The target is a bacterial protein containing a type IV pilus assembly PilZ domain.

Target sequence: MDEKRGSVRWNIILPIRYMGFAKHNEGYARTKDLSTTGACVETVEKHEPGDKLNVMFEFPDVEGTVCVESEVIWQKHSQGFQEEYNYLTGLAFRRIRDCHKQCILDYVIDHHPQQLRERWWQGV

Starting binder sequence: MNQEILEELKEDPKEKVKELSELNDEVEEEFKSGKISEEEYKEKSEIFMEMTDTYMQLWDKIVKLMQ

Backbone model:
């Protein structure tokens, strides 16, 4: 029950890479929002709910990569102005190491402290 | 470098990541069914995710050579 309470979502645009298990099911995407439990991403390709996508976040100023195993929860066809990003894809992070959750939090602290303070203030 | 060879090589770590995801699914089901403790599940899942990170990094290096 407590696991269903969502993490705070931040309006953060980050480039990511993803890898699915089918051949040629990989590419670039970018987030529209991000939490420690999920993300809404803009993808070029269509994905089906239930698809597993392994995601690598490309944080600026981080030498390593941050990988998570995610599941597609929903997808909407966007009537996108740009041909590259035609889909909004909702991802739930099914498996993420604690150190990688911390990397997400550290990025928000370092680059978007306004969003962290606003939500922290509202929750206190 | 030969792009056809790199296209084939990048599939090896993807297959390993898929196998690790399946192993992780199995231990998750064992936990949900009460066969193992939450602590045992987390320990095993952490090992599988550490290995997944390694193969994801190998995959990423191969893809970058294709660029």
């Amino acid at each position: 029950m407590d696991e269903k309470r969502g993490s705070v979502r931040w309006n953060i645009i980050l480039p990511i890479r993803y890898m699915g298990f089918a051949k040629h099911n990989e590419g670039y995407a970018r987030t529209k929002d991000l939490s420690t439990t999920g993300a809404c991403v803009e993808t070029v390709e269509k994905h089906e709910p239930g698809d597993k996508l392994n995601v690598m976040f490309e944080f600026p100023d981080v030498e390593g990569t941050v990988c998570v195993e995610s599941e597609v929860i929903w997808q909407k066809h966007s009537q996108g102005f740009q041909e590259e990003y035609n889909y909004l894809t909702g991802l739930a992070f099914r498996r993420i190491r604690d150190c990688h959750k911390q990397c997400i939090l550290d990025y928000v602290i370092d680059h978007h402290p306004q969003q962290l303070r606003e939500r922290w203030w509202q929750g206190v | 470098m030969n792009q056809e060879i790199l296209e084939e090589l990048k599939e090896d770590p993807k297959e390993k990541v898929k196998e690790l995801s399946e192993l992780n699914d199995e231990v998750e089901e064992e936990f949900k069914s009460g066969k193992i403790s939450e602590e045992e599940y987390k320990e095993k899942s952490e090992i599988f995710m550490e290995m997944t990170d390694t193969y994801m990094q190998l995959w990423d290096k191969i893809v970058k050579l294709m660029q």

All structures and outcomes here are computed predictions, not measurements.

## Step 1: Met49 and Glu50

What's the binding verdict on Met49Arg with Glu50Lys?

Prediction: Unfavorable, with much weaker binding. In the baseline, so far the starting design, these residues of the binder's second helix face target Arg97. Met49 rests against it and target Arg95, while Glu50 forms a salt bridge with it. The variant has no reliable pose. Positive charges beside these arginines probably repel, though neither replacement can be blamed separately.

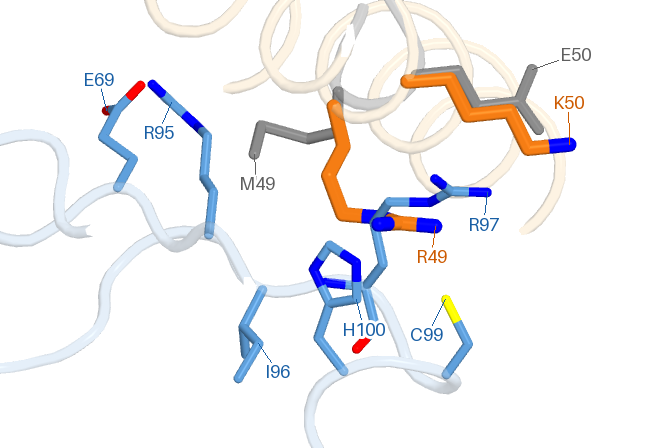
Met49Arg and Glu50Lys overlaid on the baseline pose near target Arg95 and Arg97, with old side chains gray, new ones orange and target residues blue. Each close-up shows one of several predicted models, with close polar atoms joined by dashes; some don't hold up in repeat predictions, and the text doesn't count them.

## Step 2: Glu28 and Met49

Would you expect Glu28Phe with Met49Lys to loosen the binder's hold on the target?

Prediction: Yes, it loosens greatly. Glu28, in the binder's first helix, pairs with target Arg95. Phenylalanine cannot supply that charge, and lysine at 49 brings a like charge toward the arginines. Either could explain why no dependable pose emerges.

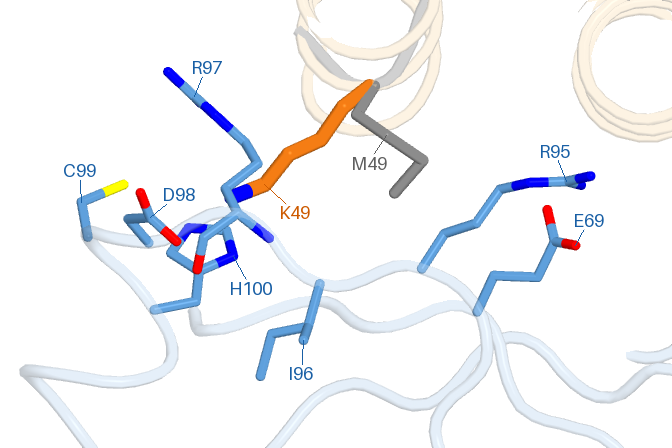
Met49Lys overlaid on the baseline pose near target Arg95, Ile96 and Arg97.

## Step 3: Glu46 and Lys64

Does Glu46Arg with Lys64Arg strengthen binding?

Prediction: No, binding stays about the same. Binder position 46 gives up its salt bridge to target Arg97. At the far end of the second helix, Arg64 gains one to target Glu58 while remaining near the like-charged target Arg17. Loss and gain may cancel, or both may be minor. The baseline stands.

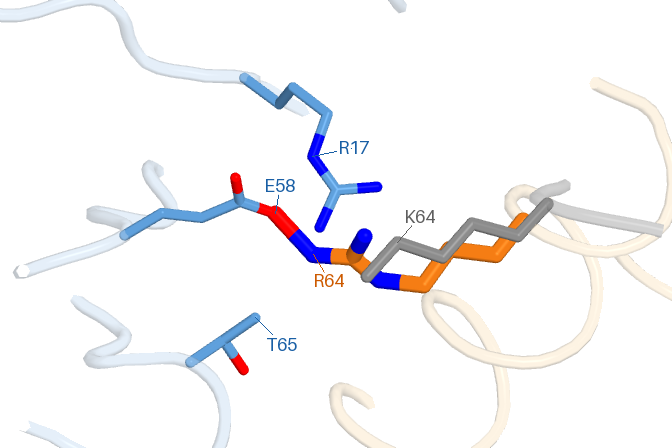
Lys64Arg beside target Arg17, Glu58 and Thr65.

## Step 4: Glu7 and Glu50

What happens to binding with Glu7Asp and Glu50Lys?

Prediction: It likely drops sharply, and the pose becomes uncertain. Binder Glu7 only grazes target His24, and aspartate keeps its charge. Reversing the charge at 50, opposite target Arg97, is the likelier cause, although that replacement is not tested alone.

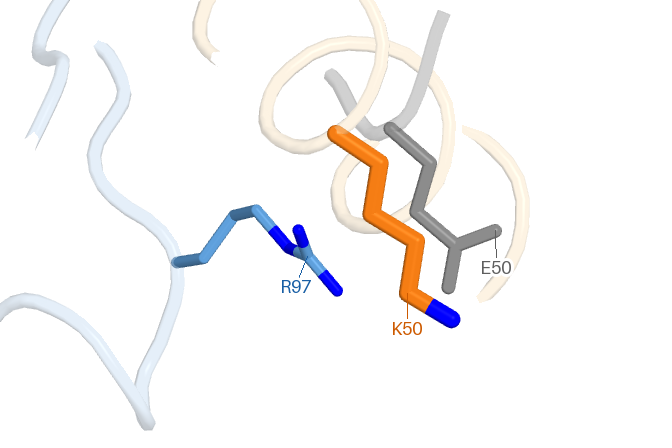
Glu50Lys overlaid on the baseline pose beside target Arg97.

## Step 5: Val17

What's the binding verdict on Val17Tyr?

Prediction: Unfavorable, with far weaker binding. Val17, in the binder's first helix, nestles against target Met19 and Phe21. Tyrosine keeps Phe21 but leaves Met19, reaching over to hydrogen-bond with the target's Glu69 and Asn54 backbone. Binder Lys10 also loses its salt bridge to target Glu26. The new bonds apparently cannot replace a compact hydrophobic fit.

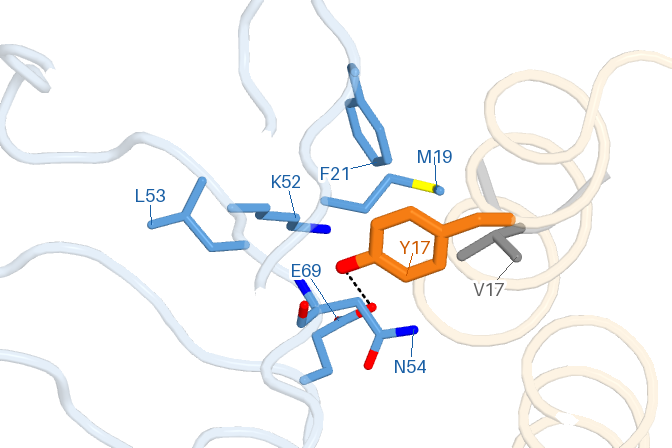
Val17Tyr among target Met19, Phe21, Asn54 and Glu69.

## Step 6: Asn24

Would you expect Asn24His to loosen the binder's hold?

Prediction: No, the hold is essentially unchanged. Histidine still lies against target Arg95 but lacks the asparagine's hydrogen bond to it, and binder Ser21 loses its bond to target Lys52. These bonds seem dispensable. The baseline keeps Asn24.

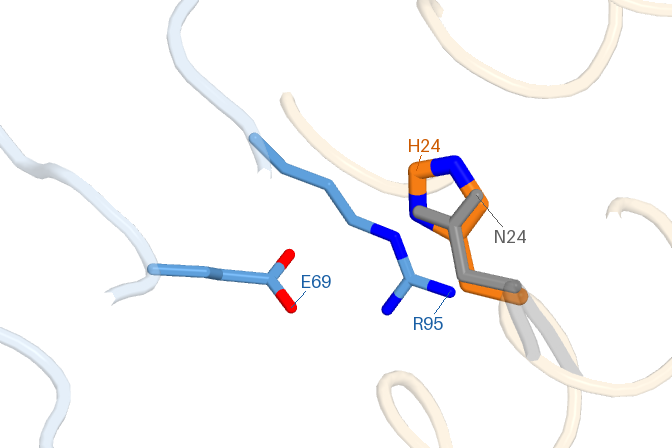
Asn24His beside target Glu69 and Arg95.

## Step 7: Val17

Does Val17Ala strengthen binding?

Prediction: No, binding gets much weaker. The binder adopts another pose, in which Ala17 has no lasting target contact. A lone methyl group is probably too small to fill valine's place against target Met19 and Phe21.

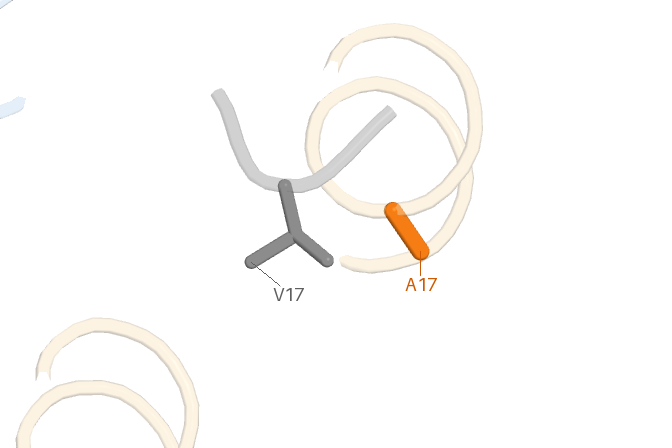
Val17Ala with the baseline binder overlaid on the variant's pose, where no target residue is near enough to draw.

## Step 8: Glu28

What happens to binding in the Glu28Ile variant?

Prediction: It likely falls steeply. Isoleucine cannot form the salt bridge to target Arg95, and no convincing pose remains. This lone replacement suggests that the acid at binder position 28 is an anchor, and its loss could also account for step 2.

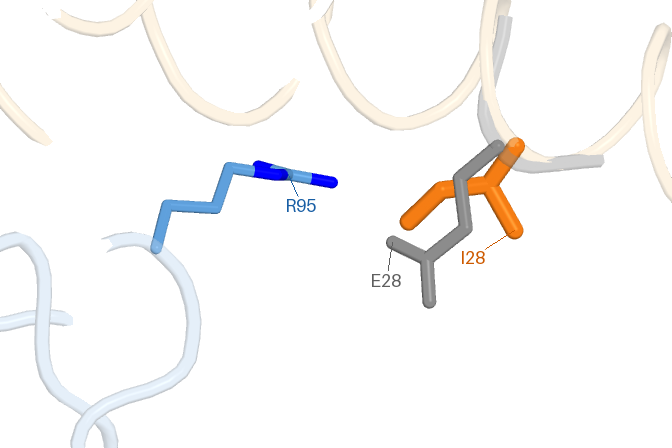
Glu28Ile overlaid on the baseline pose beside target Arg95.

## Step 9: Glu46

What's the binding verdict on Glu46Asp?

Prediction: Indifferent, with no real change. The shorter acid still pairs with target Arg97. Elsewhere, binder Lys10 and Glu50 lose salt bridges, while binder Asp53 gains a hydrogen bond to the backbone of target Cys67. The baseline keeps Glu46.

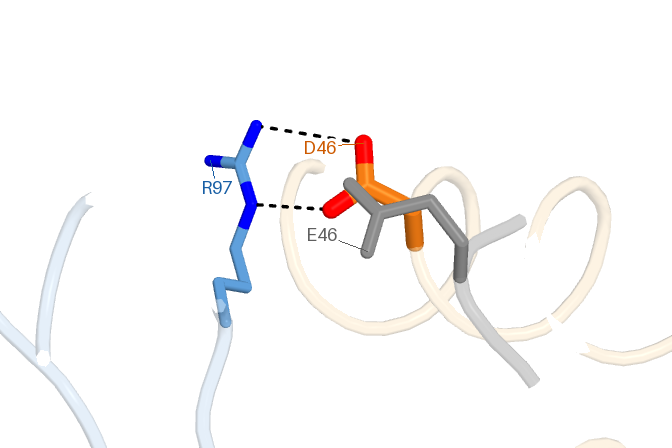
Glu46Asp beside target Arg97.

## Step 10: Val17

Would you expect Val17Lys to loosen the binder's hold?

Prediction: Yes, it loosens considerably. The pose changes, leaving Lys17 without a stable partner on the target. A long, charged side chain seems ill suited to the nonpolar surface of target Met19 and Phe21.

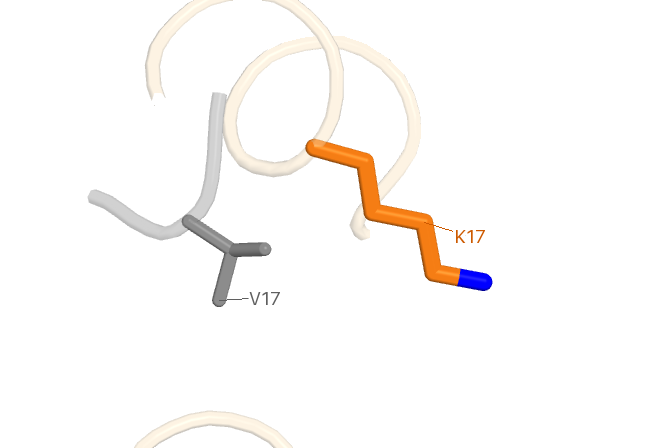
Val17Lys with the baseline binder overlaid on the variant's pose, with no target residue in drawing range.

## Step 11: Asp60 and Gln67

Does Asp60Leu with Gln67Glu strengthen binding?

Prediction: Yes, it strengthens binding. Asp60, in the binder's second helix, forms a salt bridge with target Arg17 and touches target Met56. Leucine instead packs against target Arg17, Glu58 and Thr65. Glu67, at the binder's tip, takes over the salt bridge and keeps glutamine's hydrogen bond to target Tyr28.

The pair plausibly adds nonpolar packing and moves an acid away from target Glu58 while still satisfying Arg17. Neither earns the credit alone, and both enter the baseline.

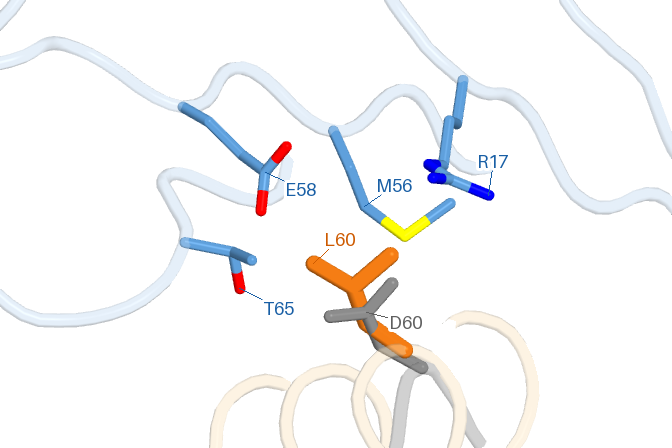
Asp60Leu among target Arg17, Met56, Glu58 and Thr65.

## Step 12: Lys14 and Ser21

What happens to binding with Lys14Leu and Ser21Asn?

Prediction: It likely goes down. Lys14, in the binder's first helix, lies along target Met19 and Phe21, hydrogen-bonds to the Ala22 backbone and pairs with Glu26. Leucine only brushes this patch. Binder position 21 stays against target Phe21 but trades a hydrogen bond to target Glu69 for one to Asn54. Losing the lysine looks more costly, though the effects are not separated.

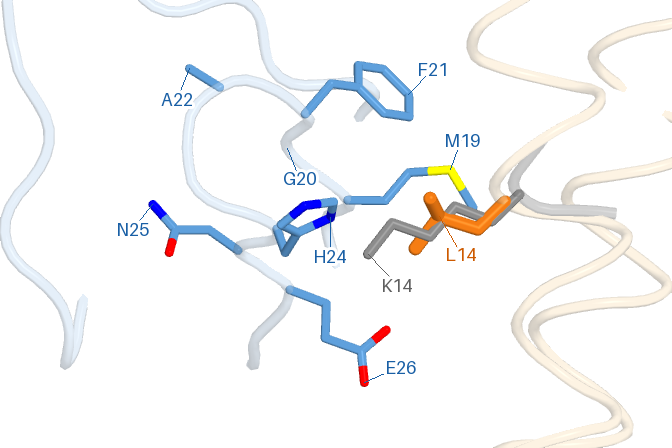
Lys14Leu near target Met19, Phe21, Ala22 and Glu26.

## Step 13: Leu60 and Glu67

What's the binding verdict on Leu60Pro with Glu67Lys?

Prediction: Unfavorable, with much weaker binding. Proline touches target Arg17 and Met56 but leaves Glu58 and Thr65, and it may distort the binder's helix. Lys67 loses the links to target Arg17 and Tyr28. Binder Trp59 also slips off target Met56, and binder Lys10 and Lys64 lose salt bridges. Either replacement could be responsible.

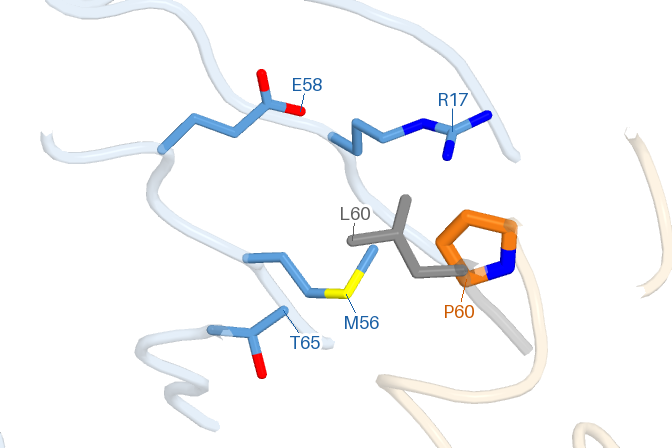
Leu60Pro among target Arg17, Met56, Glu58 and Thr65.

## Step 14: Lys14

Would you expect Lys14Gln to loosen the binder's hold?

Prediction: Yes, it loosens. Glutamine keeps contact with target Met19 and hydrogen-bonds to the Gly20 and Ala22 backbone. However, binder positions 10 and 14 both lose their salt bridges to target Glu26, and 14 and 17 lose contact with target Phe21. As with leucine, a neutral side chain seems unable to match lysine's charge and reach.

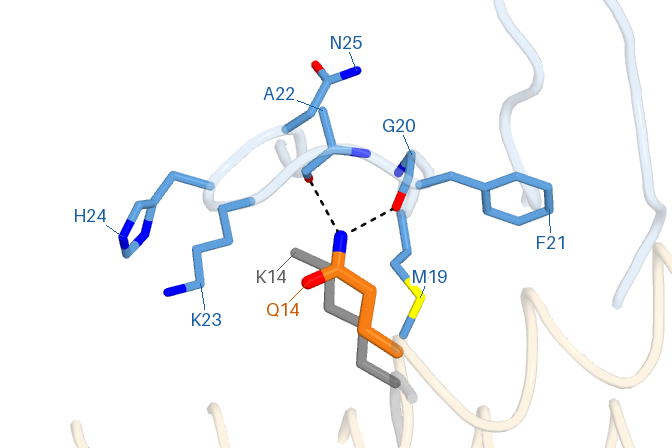
Lys14Gln near target Met19, Gly20, Phe21 and Ala22.

## Step 15: Lys14 and Val17

Does Lys14Glu with Val17Ile strengthen binding?

Prediction: No, binding gets far weaker. The binder sits differently, and neither new residue holds a target contact. Glutamate would probably repel target Glu26, and isoleucine may crowd valine's place, but this pairing cannot show whether isoleucine alone is tolerated.

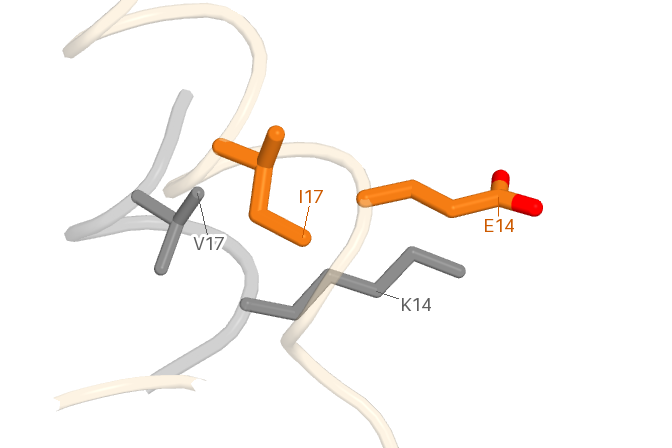
Lys14Glu and Val17Ile with the baseline binder overlaid on the variant's pose, where no target residue lies close enough to show.

## Step 16: Glu46

What happens to binding in the Glu46Gln variant?

Prediction: It likely stays put, even though the salt bridge to target Arg97 disappears. Together with steps 3 and 9, this suggests that binder position 46 contributes little, perhaps because binder Asp53 also pairs with that arginine. The baseline is unchanged.

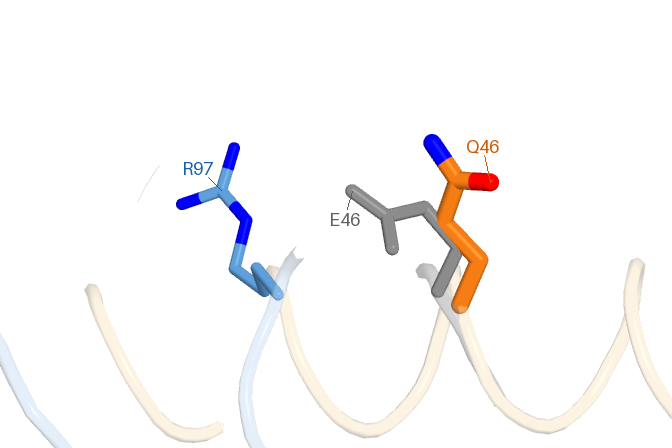
Glu46Gln beside target Arg97.

## Step 17: Met56

What's the binding verdict on Met56Ile in the binder?

Prediction: Favorable, with stronger binding. In the second helix, isoleucine keeps methionine's packing against target Asn54, Met56 and Cys67 but drops Met19. Binder Leu60 moves from target Arg17 onto target Met56. A stiffer, branched side chain may fit more snugly, though the contacts alone do not explain the gain. The replacement joins the baseline.

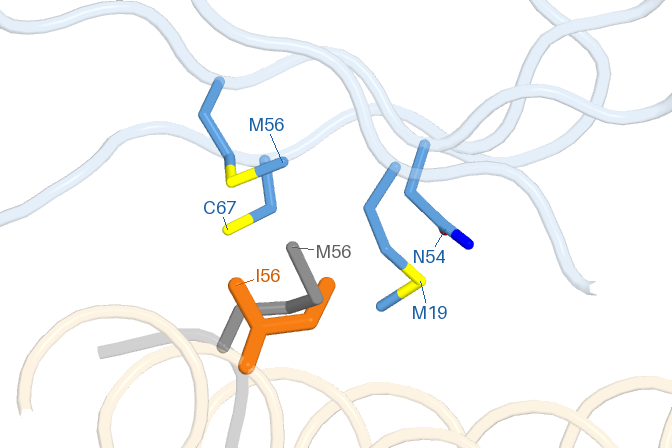
Binder Met56Ile among target Met19, Asn54, Met56 and Cys67.

## What the target wants

The best design carries Met56Ile, Asp60Leu and Gln67Glu. It has a confidently modelled interface and is predicted to bind far better than the starting design.

Final binder sequence: MNQEILEELKEDPKEKVKELSELNDEVEEEFKSGKISEEEYKEKSEIFMEMTDTYIQLWLKIVKLME

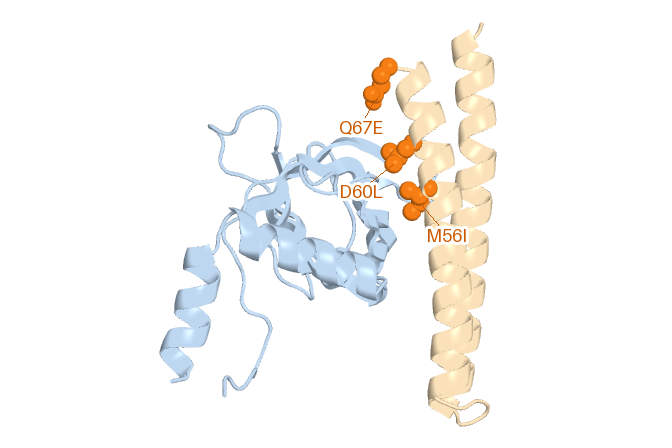
The final complex, with the target pale blue, the binder pale orange and side chains that differ from the start as orange spheres.

The predictions favor a hydrophobic center flanked by complementary charges. In the binder's first helix, they favor compact Val17 against target Met19 and Phe21, and long, positive Lys14 reaching target Glu26. In the second, they favor Ile56 and Leu60 around target Met56, alongside the untested Trp59. The support for Leu60 comes jointly with acidic Glu67, which meets target Arg17 and Tyr28.

Opposite target Arg95 and Arg97, the predictions favor keeping the binder's acidic Glu28 and, less certainly, nonpolar Met49 and acidic Glu50. Binder position 46 appears tolerant, and 24 accepts histidine.

They argue against tiny, aromatic or charged side chains at binder position 17, removing the charge at 14 or 28, and, on evidence from paired replacements, positive charges at 49, 50 or 67 and proline at 60.